Designing a minibinder against a DUF4829 domain-containing protein

The target was a DUF4829 domain-containing protein from Eubacteriales.

Target sequence: MKTMKKLPFFVLALLFLMGCQAKPATDDTDSDVSIVEWEHSDIYTDADIQAAMDTVMTYFETEFQGCTLTQLRYPGDASADLFTEWAQEYEADEAIVLYSSFDTDTSGGDGSLEPNTTYDDFQWILVRDNGGTWEVKTYGYG

Starting binder sequence: MSERVKIILRNLFKYKVYNMRSAKKVRKIGEENPDLSNEDLVELLIEKFAEYPNGEKFKEAFEAALAEIEQ

A model of the two together, with the target as the first chain:
């Protein structure tokens, strides 16, 4: 019987991830978005949740002209049934729901929003397959 | 046509019934019926959204939109 020796798998980079919480703001287009801290999730890693939030931020910047995103929130694992229902709706492996707040400028977006107004609890549904890239499928209320 | 559809969509936001599906349906119905009077367009929208779970909230939004359009 030929046996391969096992190599030690110490990855030094893992030691630097402990205890890092604060990330300095950069000069990106959404640098002032308030990211609501979330409790540990048994469903998604912090990286998964951040990737979903980054996807919403990019989508918002591109599609919501005249609007400023001000807050993003992961609702917590108590919403797991909602995630399952949306994944089934879109026939996807996984779904995540995020909530947001945003402000409108004097234009009211493309004219279909109230000018100079704050919208709260605006929902975002994202899906992915096989742990891949998040995709925005729908957003809004109801 | 375009202006009245914007006012209708704004009222969907106000009444918390705006989403990608409802907005798309409103835009489509507005585009397909450019010659309807404001009142007839709103009546058609109320009819087309009546079967939705939030049909009464849609009706309120469309009626508010009509009042705003006619100002």
């Amino acid at each position: 019987m030929k046996t391969m020796k096992k190599l030690p798998f110490f990855v030094l980079a893992l030691l630097f991830l402990m205890g890092c919480q604060a990330k300095p703001a950069t000069d990106d287009t959404d640098s002032d978005v308030s990211i609501v801290e979330w409790e540990h999730s048994d469903i998604y890693t912090d990286a998964d949740i951040q990737a979903a939030m980054d996807t919403v931020m990019t989508y918002f910047e591109t599609e919501f002209q005249g609007c400023t995103l001000t807050q993003l929130r992961y609702p917590g694992d108590a919403s797991a049934d909602l995630f399952t229902e949306w994944a089934q709706e879109y026939e996807a492996d996984e779904a995540i729901v995020l909530y947001s707040s945003f402000d409108t400028d004097t234009s009211g977006g493309d004219g279909s929003l109230e000018p100079n107004t704050t919208y709260d609890d605006f929902q975002w549904i994202l899906v992915r397959d096989n742990g891949g890239t998040w995709e925005v499928k729908t957003y809004g209320y109801g | 046509m375009s202006e009245r559809v914007k006012i209708i969509l704004r009222n969907l936001f106000k009444y918390k019934v705006y989403n990608m599906r409802s907005a798309k349906k409103v835009r489509k119905i507005g585009e397909e019926n450019p010659d309807l009077s404001n009142e007839d367009l709103v009546e058609l929208l109320i009819e087309k959204f009546a079967e939705y779970p939030n049909g009464e909230k849609f009706k309120e939004a469309f009626e508010a939109a009509l009042a705003e359009i006619e100002q």

All the structures and binding outcomes that follow came from computation, and none was measured.

We began with Phe13Leu/Lys16Ile/Met20Ile. The binder's Phe13, in helix 1, lay against the target's Leu113, Tyr119, Phe122 and Tyr141. Lys16, in the following loop, rested on target Tyr141, and Met20, in helix 2, met target Thr138 and Tyr139, with a backbone hydrogen bond to the latter. This mutant was expected to be a much weaker binder than the start. It could not be placed reliably on the target, so we had no new contacts to read and no way to single out one swap.

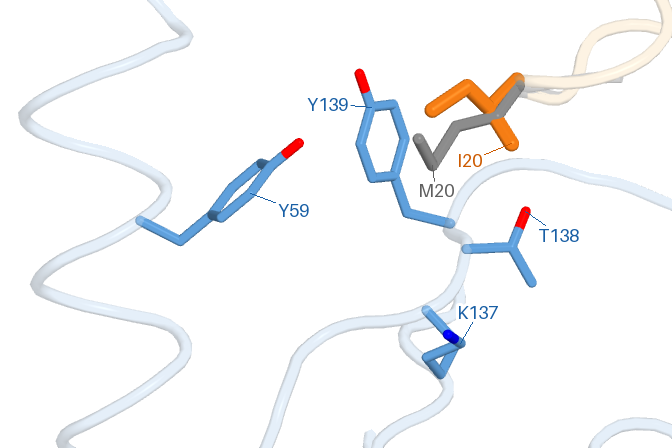
Met20Ile, laid onto the earlier design's pose near target Tyr59, Lys137, Thr138 and Tyr139, with the old side chain gray, the new one orange and target residues blue. In every panel, a dashed line is a polar contact in that particular model; a bond that most other predictions lack is treated as absent in the text.

Lys6Met/Arg10Lys/Met20Phe changed Met20 again, along with two residues in helix 1. Lys6 touched the target's Gly111. Arg10 ran along the target loop from Gly111 to Glu114, hydrogen bonding to its backbone and forming a salt bridge with Glu114. The prediction was again for a far weaker binder, with no dependable pose. Lysine keeps arginine's charge but offers fewer hydrogen bonds, which may have mattered, though either of the other swaps could have been responsible.

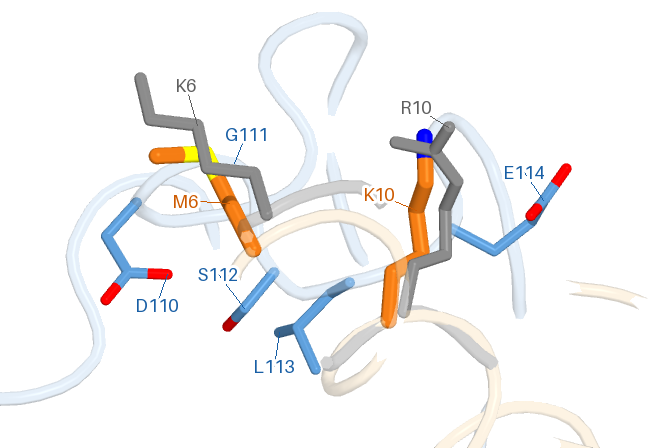
Arg10Lys and Lys6Met beside the target stretch from Asp110 to Glu114.

Then came Met20Leu alone, at the position facing the target's Thr138 and Tyr139. It was expected to bind about as well as the start, which remained the working design. Leucine kept the packing and the backbone bond, although binder Asn19 lost a hydrogen bond to the backbone of target Tyr141. A greasy side chain of similar size could apparently stand in for methionine.

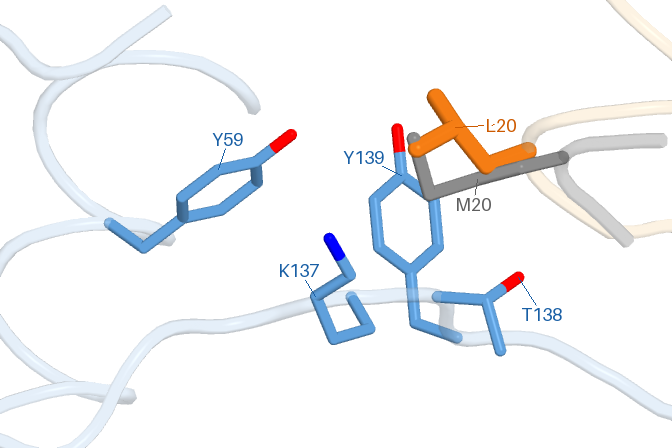
Met20Leu with target Tyr59, Lys137, Thr138 and Tyr139.

In Lys6Gln/Leu9Ile/Val17Asn, the old helix 1 residues Lys6 and Leu9 sat against the target's Gly111 and Ser112 respectively, while Val17, in the loop, only grazed target Tyr141. A weaker binder was expected from this combination. Its placement was too uncertain for contacts to explain the loss.

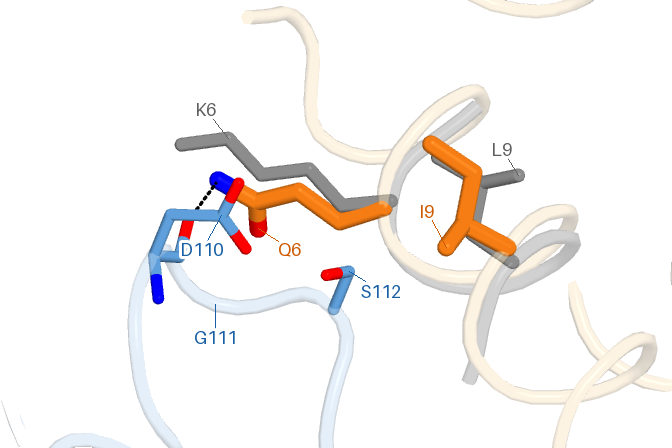
Lys6Gln and Leu9Ile near target Asp110, Gly111 and Ser112.

Arg21Glu reversed a charge in helix 2, where the arginine formed a salt bridge with the target's Glu89. This mutant was expected to be a stronger binder, and it became the working design. The glutamate gave up the bridge and hydrogen bonded to target Thr138. Perhaps a short link to the strand already held by binder Met20 was worth more than a bridge made by a long, flexible side chain.

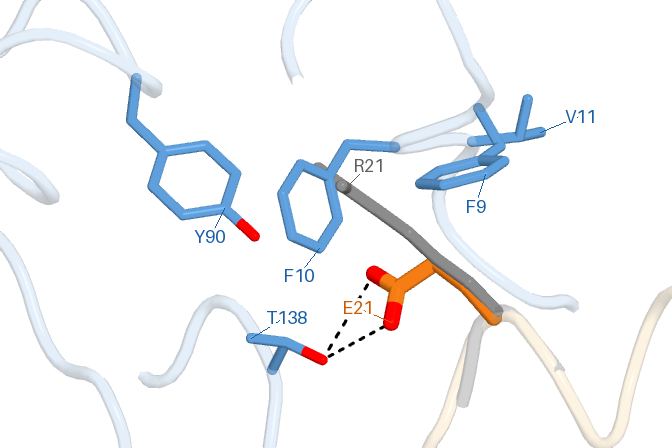
Arg21Glu, with the old binder laid onto the new pose, among target Phe9, Phe10, Val11, Tyr90 and Thr138.

On that background we had Phe13Leu/Lys16His/Lys24Tyr. Phe13 still faced the target's leucine and aromatic cluster, Lys16 lay on target Tyr141, and Lys24, in helix 2, had no lasting contact. The mutant was expected to be a much weaker binder than the working design, and no trustworthy pose emerged. Positions 13 and 16 had now changed together twice, leaving their effects entangled.

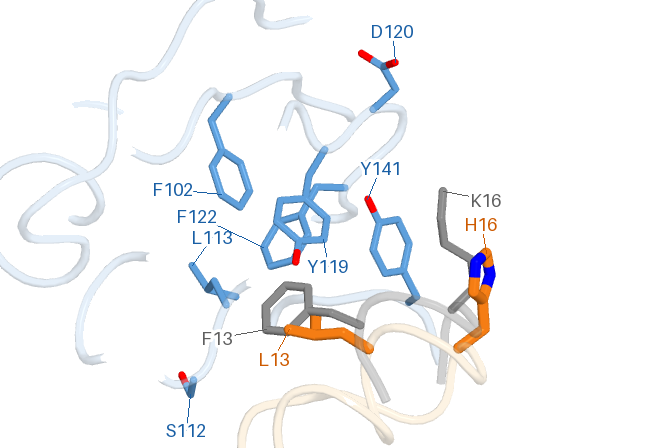
Phe13Leu and Lys16His near target Phe102, Leu113, Tyr119, Phe122 and Tyr141.

Phe13Ser/Asn19Leu/Glu21Val replaced the same phenylalanine, a loop asparagine that by then only brushed the target's Tyr139 to Gly142, and the glutamate bonded to target Thr138. Here too the expectation was a far weaker binder. Ser13 touched and hydrogen bonded to target Tyr119, Leu19 settled against target Gly140 to Gly142, and Val21 hardly reached Thr138. The binder's Tyr18 gained a hydrogen bond to target Ser112, while Arg10 stopped packing against that serine. Losing the glutamate's bond, or putting a polar serine among greasy residues, might have outweighed the gains.

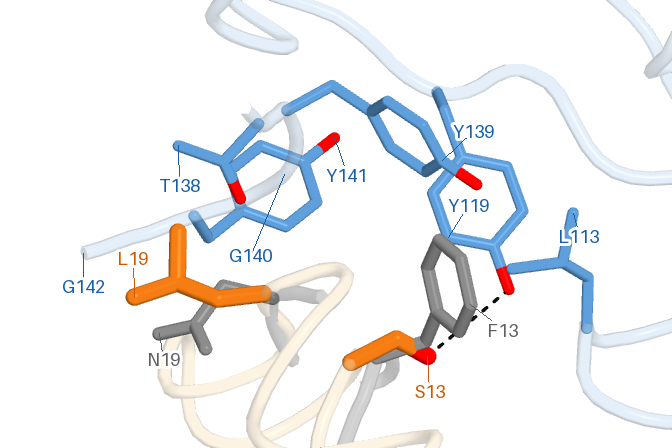
Phe13Ser and Asn19Leu with target Leu113, Tyr119 and Thr138 to Gly142.

Lys14Arg altered a helix 1 residue that had no consistent partner on the target. The result was expected to be a stronger binder and took over as the working design. Arg14 formed a salt bridge with the target's Glu114, and binder Lys16 gained a backbone hydrogen bond to target Gly142. Since the charge was unchanged, the benefit probably came from a polar group better placed to engage the glutamate.

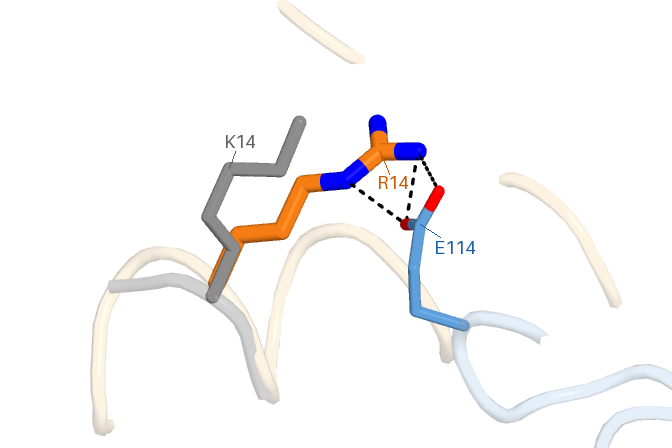
Lys14Arg and target Glu114.

Next was Phe13Ala/Lys24Glu/Phe58Tyr. Phe13 now touched the target's Phe102 as well as Leu113, Tyr119, Phe122 and Tyr141, whereas Lys24 and Phe58, the latter in helix 4, stayed clear of the interface. This mutant was expected to be a much stronger binder, and all three swaps entered the working design. Ala13 touched only target Tyr119, and Glu24 and Tyr58 made no regular contact. But binder Arg10 gained a hydrogen bond to the backbone of target Leu113, and binder Tyr18 both leaned on and hydrogen bonded to target Ser112. Removing the ring may have let its neighbors seat better, although this mutant alone could not assign the credit.

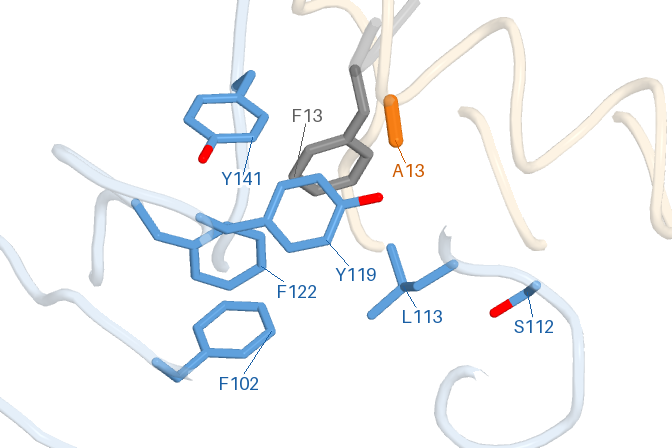
Phe13Ala with target Phe102, Ser112, Leu113, Tyr119, Phe122 and Tyr141.

Val17Ile enlarged the loop residue that skimmed the target's Tyr141. We were left with an equally strong binder by prediction, and the valine stayed. Isoleucine likewise made only glancing contact, though binder Lys16 picked up a hydrogen bond to Tyr141. The extra carbon seemed to have little to grip.

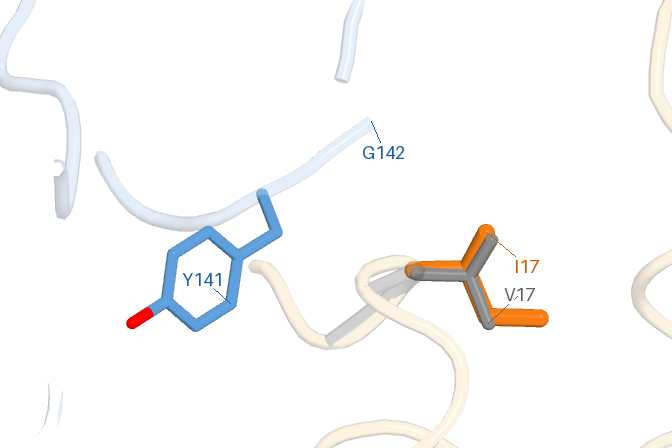
Val17Ile near target Tyr141 and Gly142.

Ala13Phe put the ring back where alanine touched the target's Tyr119, leaving Glu24 and Tyr58 in place. It was expected to be a far weaker binder. Phenylalanine recovered its broad contact with the target cluster, but the binder lost Arg10's bond to Leu113 and both of Tyr18's interactions with Ser112. So this reversal isolated position 13: alanine was strongly favored over phenylalanine. The likely lesson was that a large residue can touch a lot of surface while keeping its neighbors from fitting.

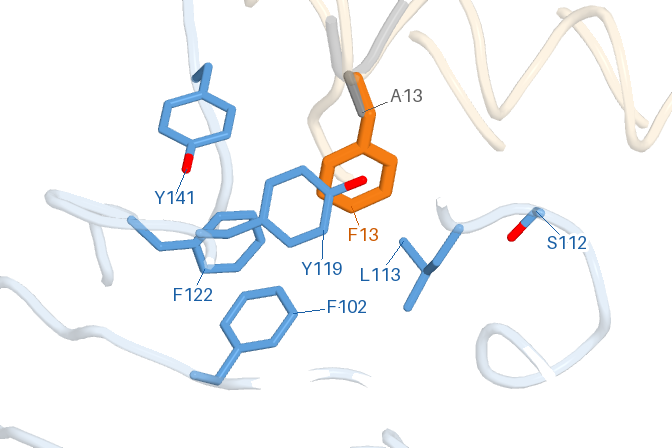
Ala13Phe with target Phe102, Ser112, Leu113, Tyr119, Phe122 and Tyr141.

With Arg14Asn, the residue exchanged was the one forming a salt bridge to the target's Glu114. Predicted binding was essentially unchanged, and the working design kept arginine. Asparagine hydrogen bonded to the same glutamate, which suggested that a polar link could serve without a charge. Arg10's bond to target Leu113 and Tyr18's packing on target Ser112 both disappeared, so neither seemed indispensable.

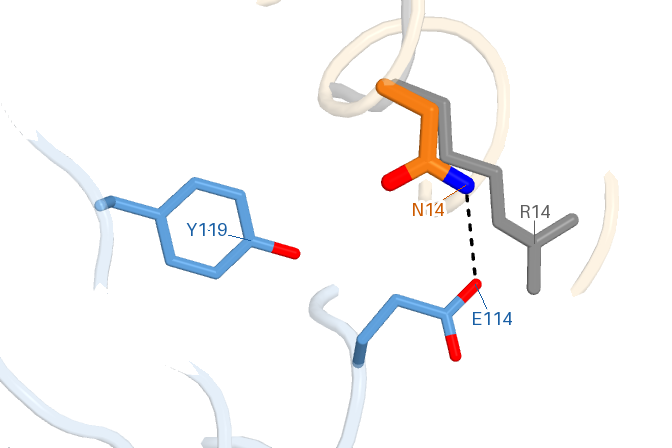
Arg14Asn near target Glu114 and Tyr119.

Leu9Gln placed a polar side chain in helix 1 where leucine lay against the target's Ser112. This one was expected to be a weaker binder. Glutamine still touched the serine, but the pose shifted and binder Arg10 lost its bond to the backbone of target Leu113. Leucine's nonpolar bulk may have helped hold the helix in position against that loop.

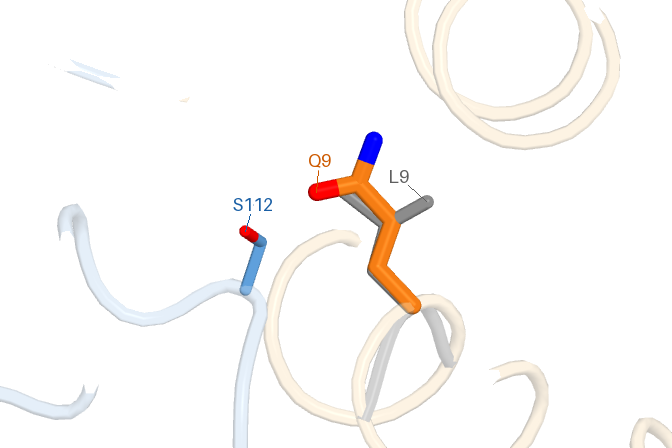
Leu9Gln, with the old binder laid onto the new pose, beside target Ser112.

Tyr18Phe/Glu21Arg/Glu51Lys involved three different surroundings. Tyr18, in the loop, hydrogen bonded to the target's Ser112, nestled against Ser112 and Leu113, and paired its backbone with Tyr141. Glu21 touched target Phe9 and bonded to Thr138, while Glu51, in a later loop, had no stable contact. Together the swaps were expected to give a weaker binder. Phe18 kept the packing and backbone bond but had no hydroxyl for Ser112. Arg21 traded Phe9 and Thr138 for a salt bridge to target Glu89 and a hydrogen bond to Tyr90, and Lys51 remained unengaged. That fitted the earlier preference for glutamate at 21, though the missing hydroxyl could also have contributed.

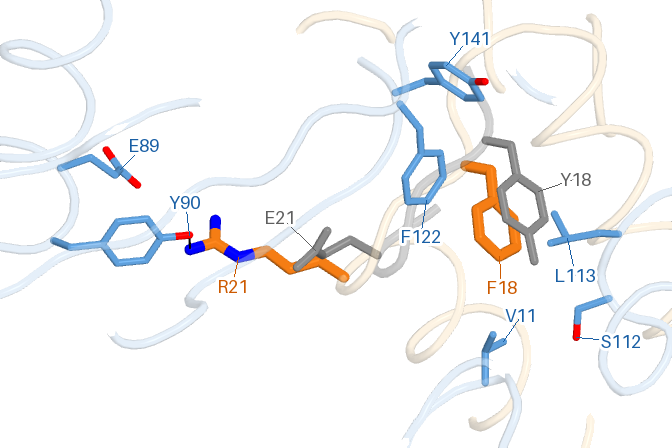
Tyr18Phe and Glu21Arg with target Glu89, Tyr90, Ser112, Leu113 and Tyr141.

Asn54Met changed a loop residue that scarcely met the target's Gly142. It was expected to be neither a stronger nor a weaker binder, and was not carried forward. Methionine did rest on the glycine, but such a small patch presumably had little to offer.

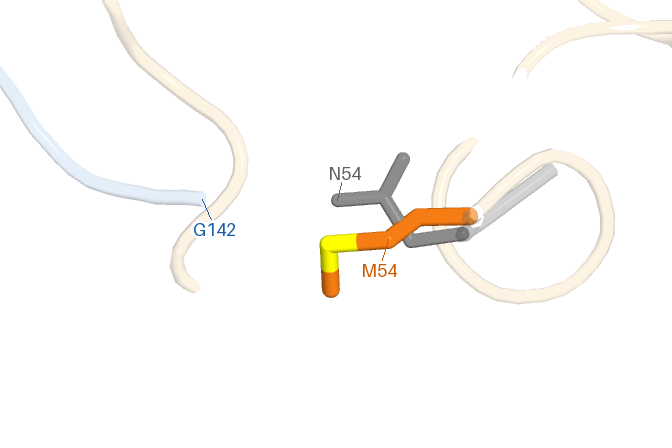
Asn54Met and target Gly142.

Ala13Ile introduced a branched side chain where alanine met the target's Tyr119. The mutant was expected to be a weaker binder. Isoleucine reached target Tyr141 too, and binder Asn19 gained a hydrogen bond to the backbone of Gly142. However, Lys16 lost its backbone bond to Gly142, Tyr18 its packing on Ser112, and Asn19 its contact with Gly140. As with phenylalanine, bulk at 13 appeared to disturb the neighboring binder loop.

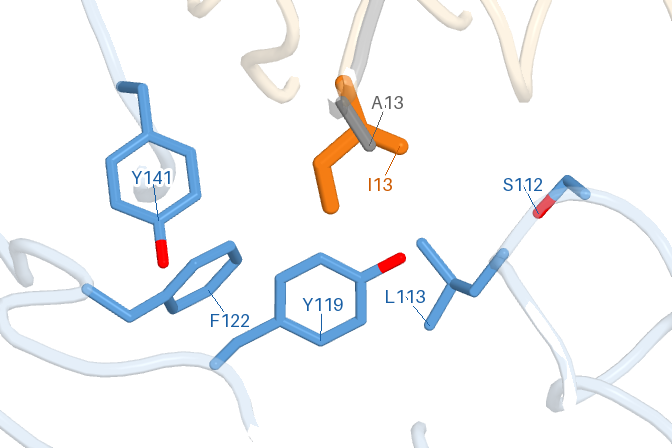
Ala13Ile with target Ser112, Leu113, Tyr119, Phe122 and Tyr141.

The best design overall therefore carried Phe13Ala/Lys14Arg/Arg21Glu/Lys24Glu/Phe58Tyr. It was expected to be a much stronger binder than the start, and its interface was modelled with confidence.

Final binder sequence: MSERVKIILRNLARYKVYNMESAEKVRKIGEENPDLSNEDLVELLIEKFAEYPNGEKYKEAFEAALAEIEQ

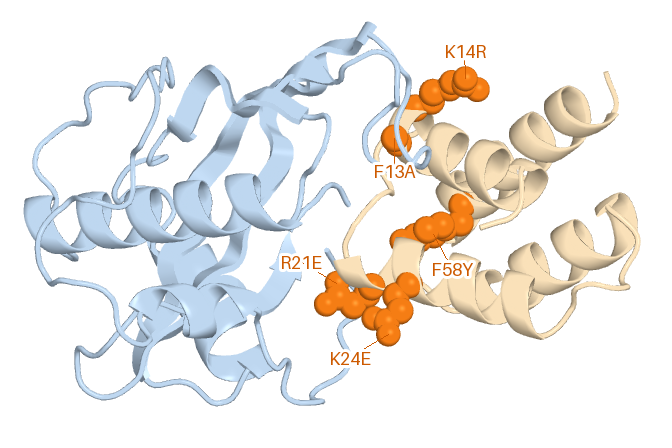
The whole final complex, with the target pale blue, the binder pale orange and the side chains that differ from the start as orange spheres.

So what did this target want? The predictions favored a binder that held two stretches at once. Along the target's Gly111 to Glu114, that meant a nonpolar leucine at binder position 9 and a polar partner for Glu114 at 14, either arginine or asparagine. Arg10 and Tyr18 supplied hydrogen bonds there, with Lys6 at the edge, though none of these was changed alone. Along the target's Lys137 to Gly142, binder residues 16, 18, 19 and 20 bonded to the backbone, with methionine or leucine suiting position 20 and glutamate at 21 reaching Thr138.

Between those stretches, the predictions favored a small alanine at binder position 13, facing target Tyr119. They argued against phenylalanine or isoleucine there, glutamine at 9 and arginine at 21, and they gave no reward for extra bulk at 17 or 54.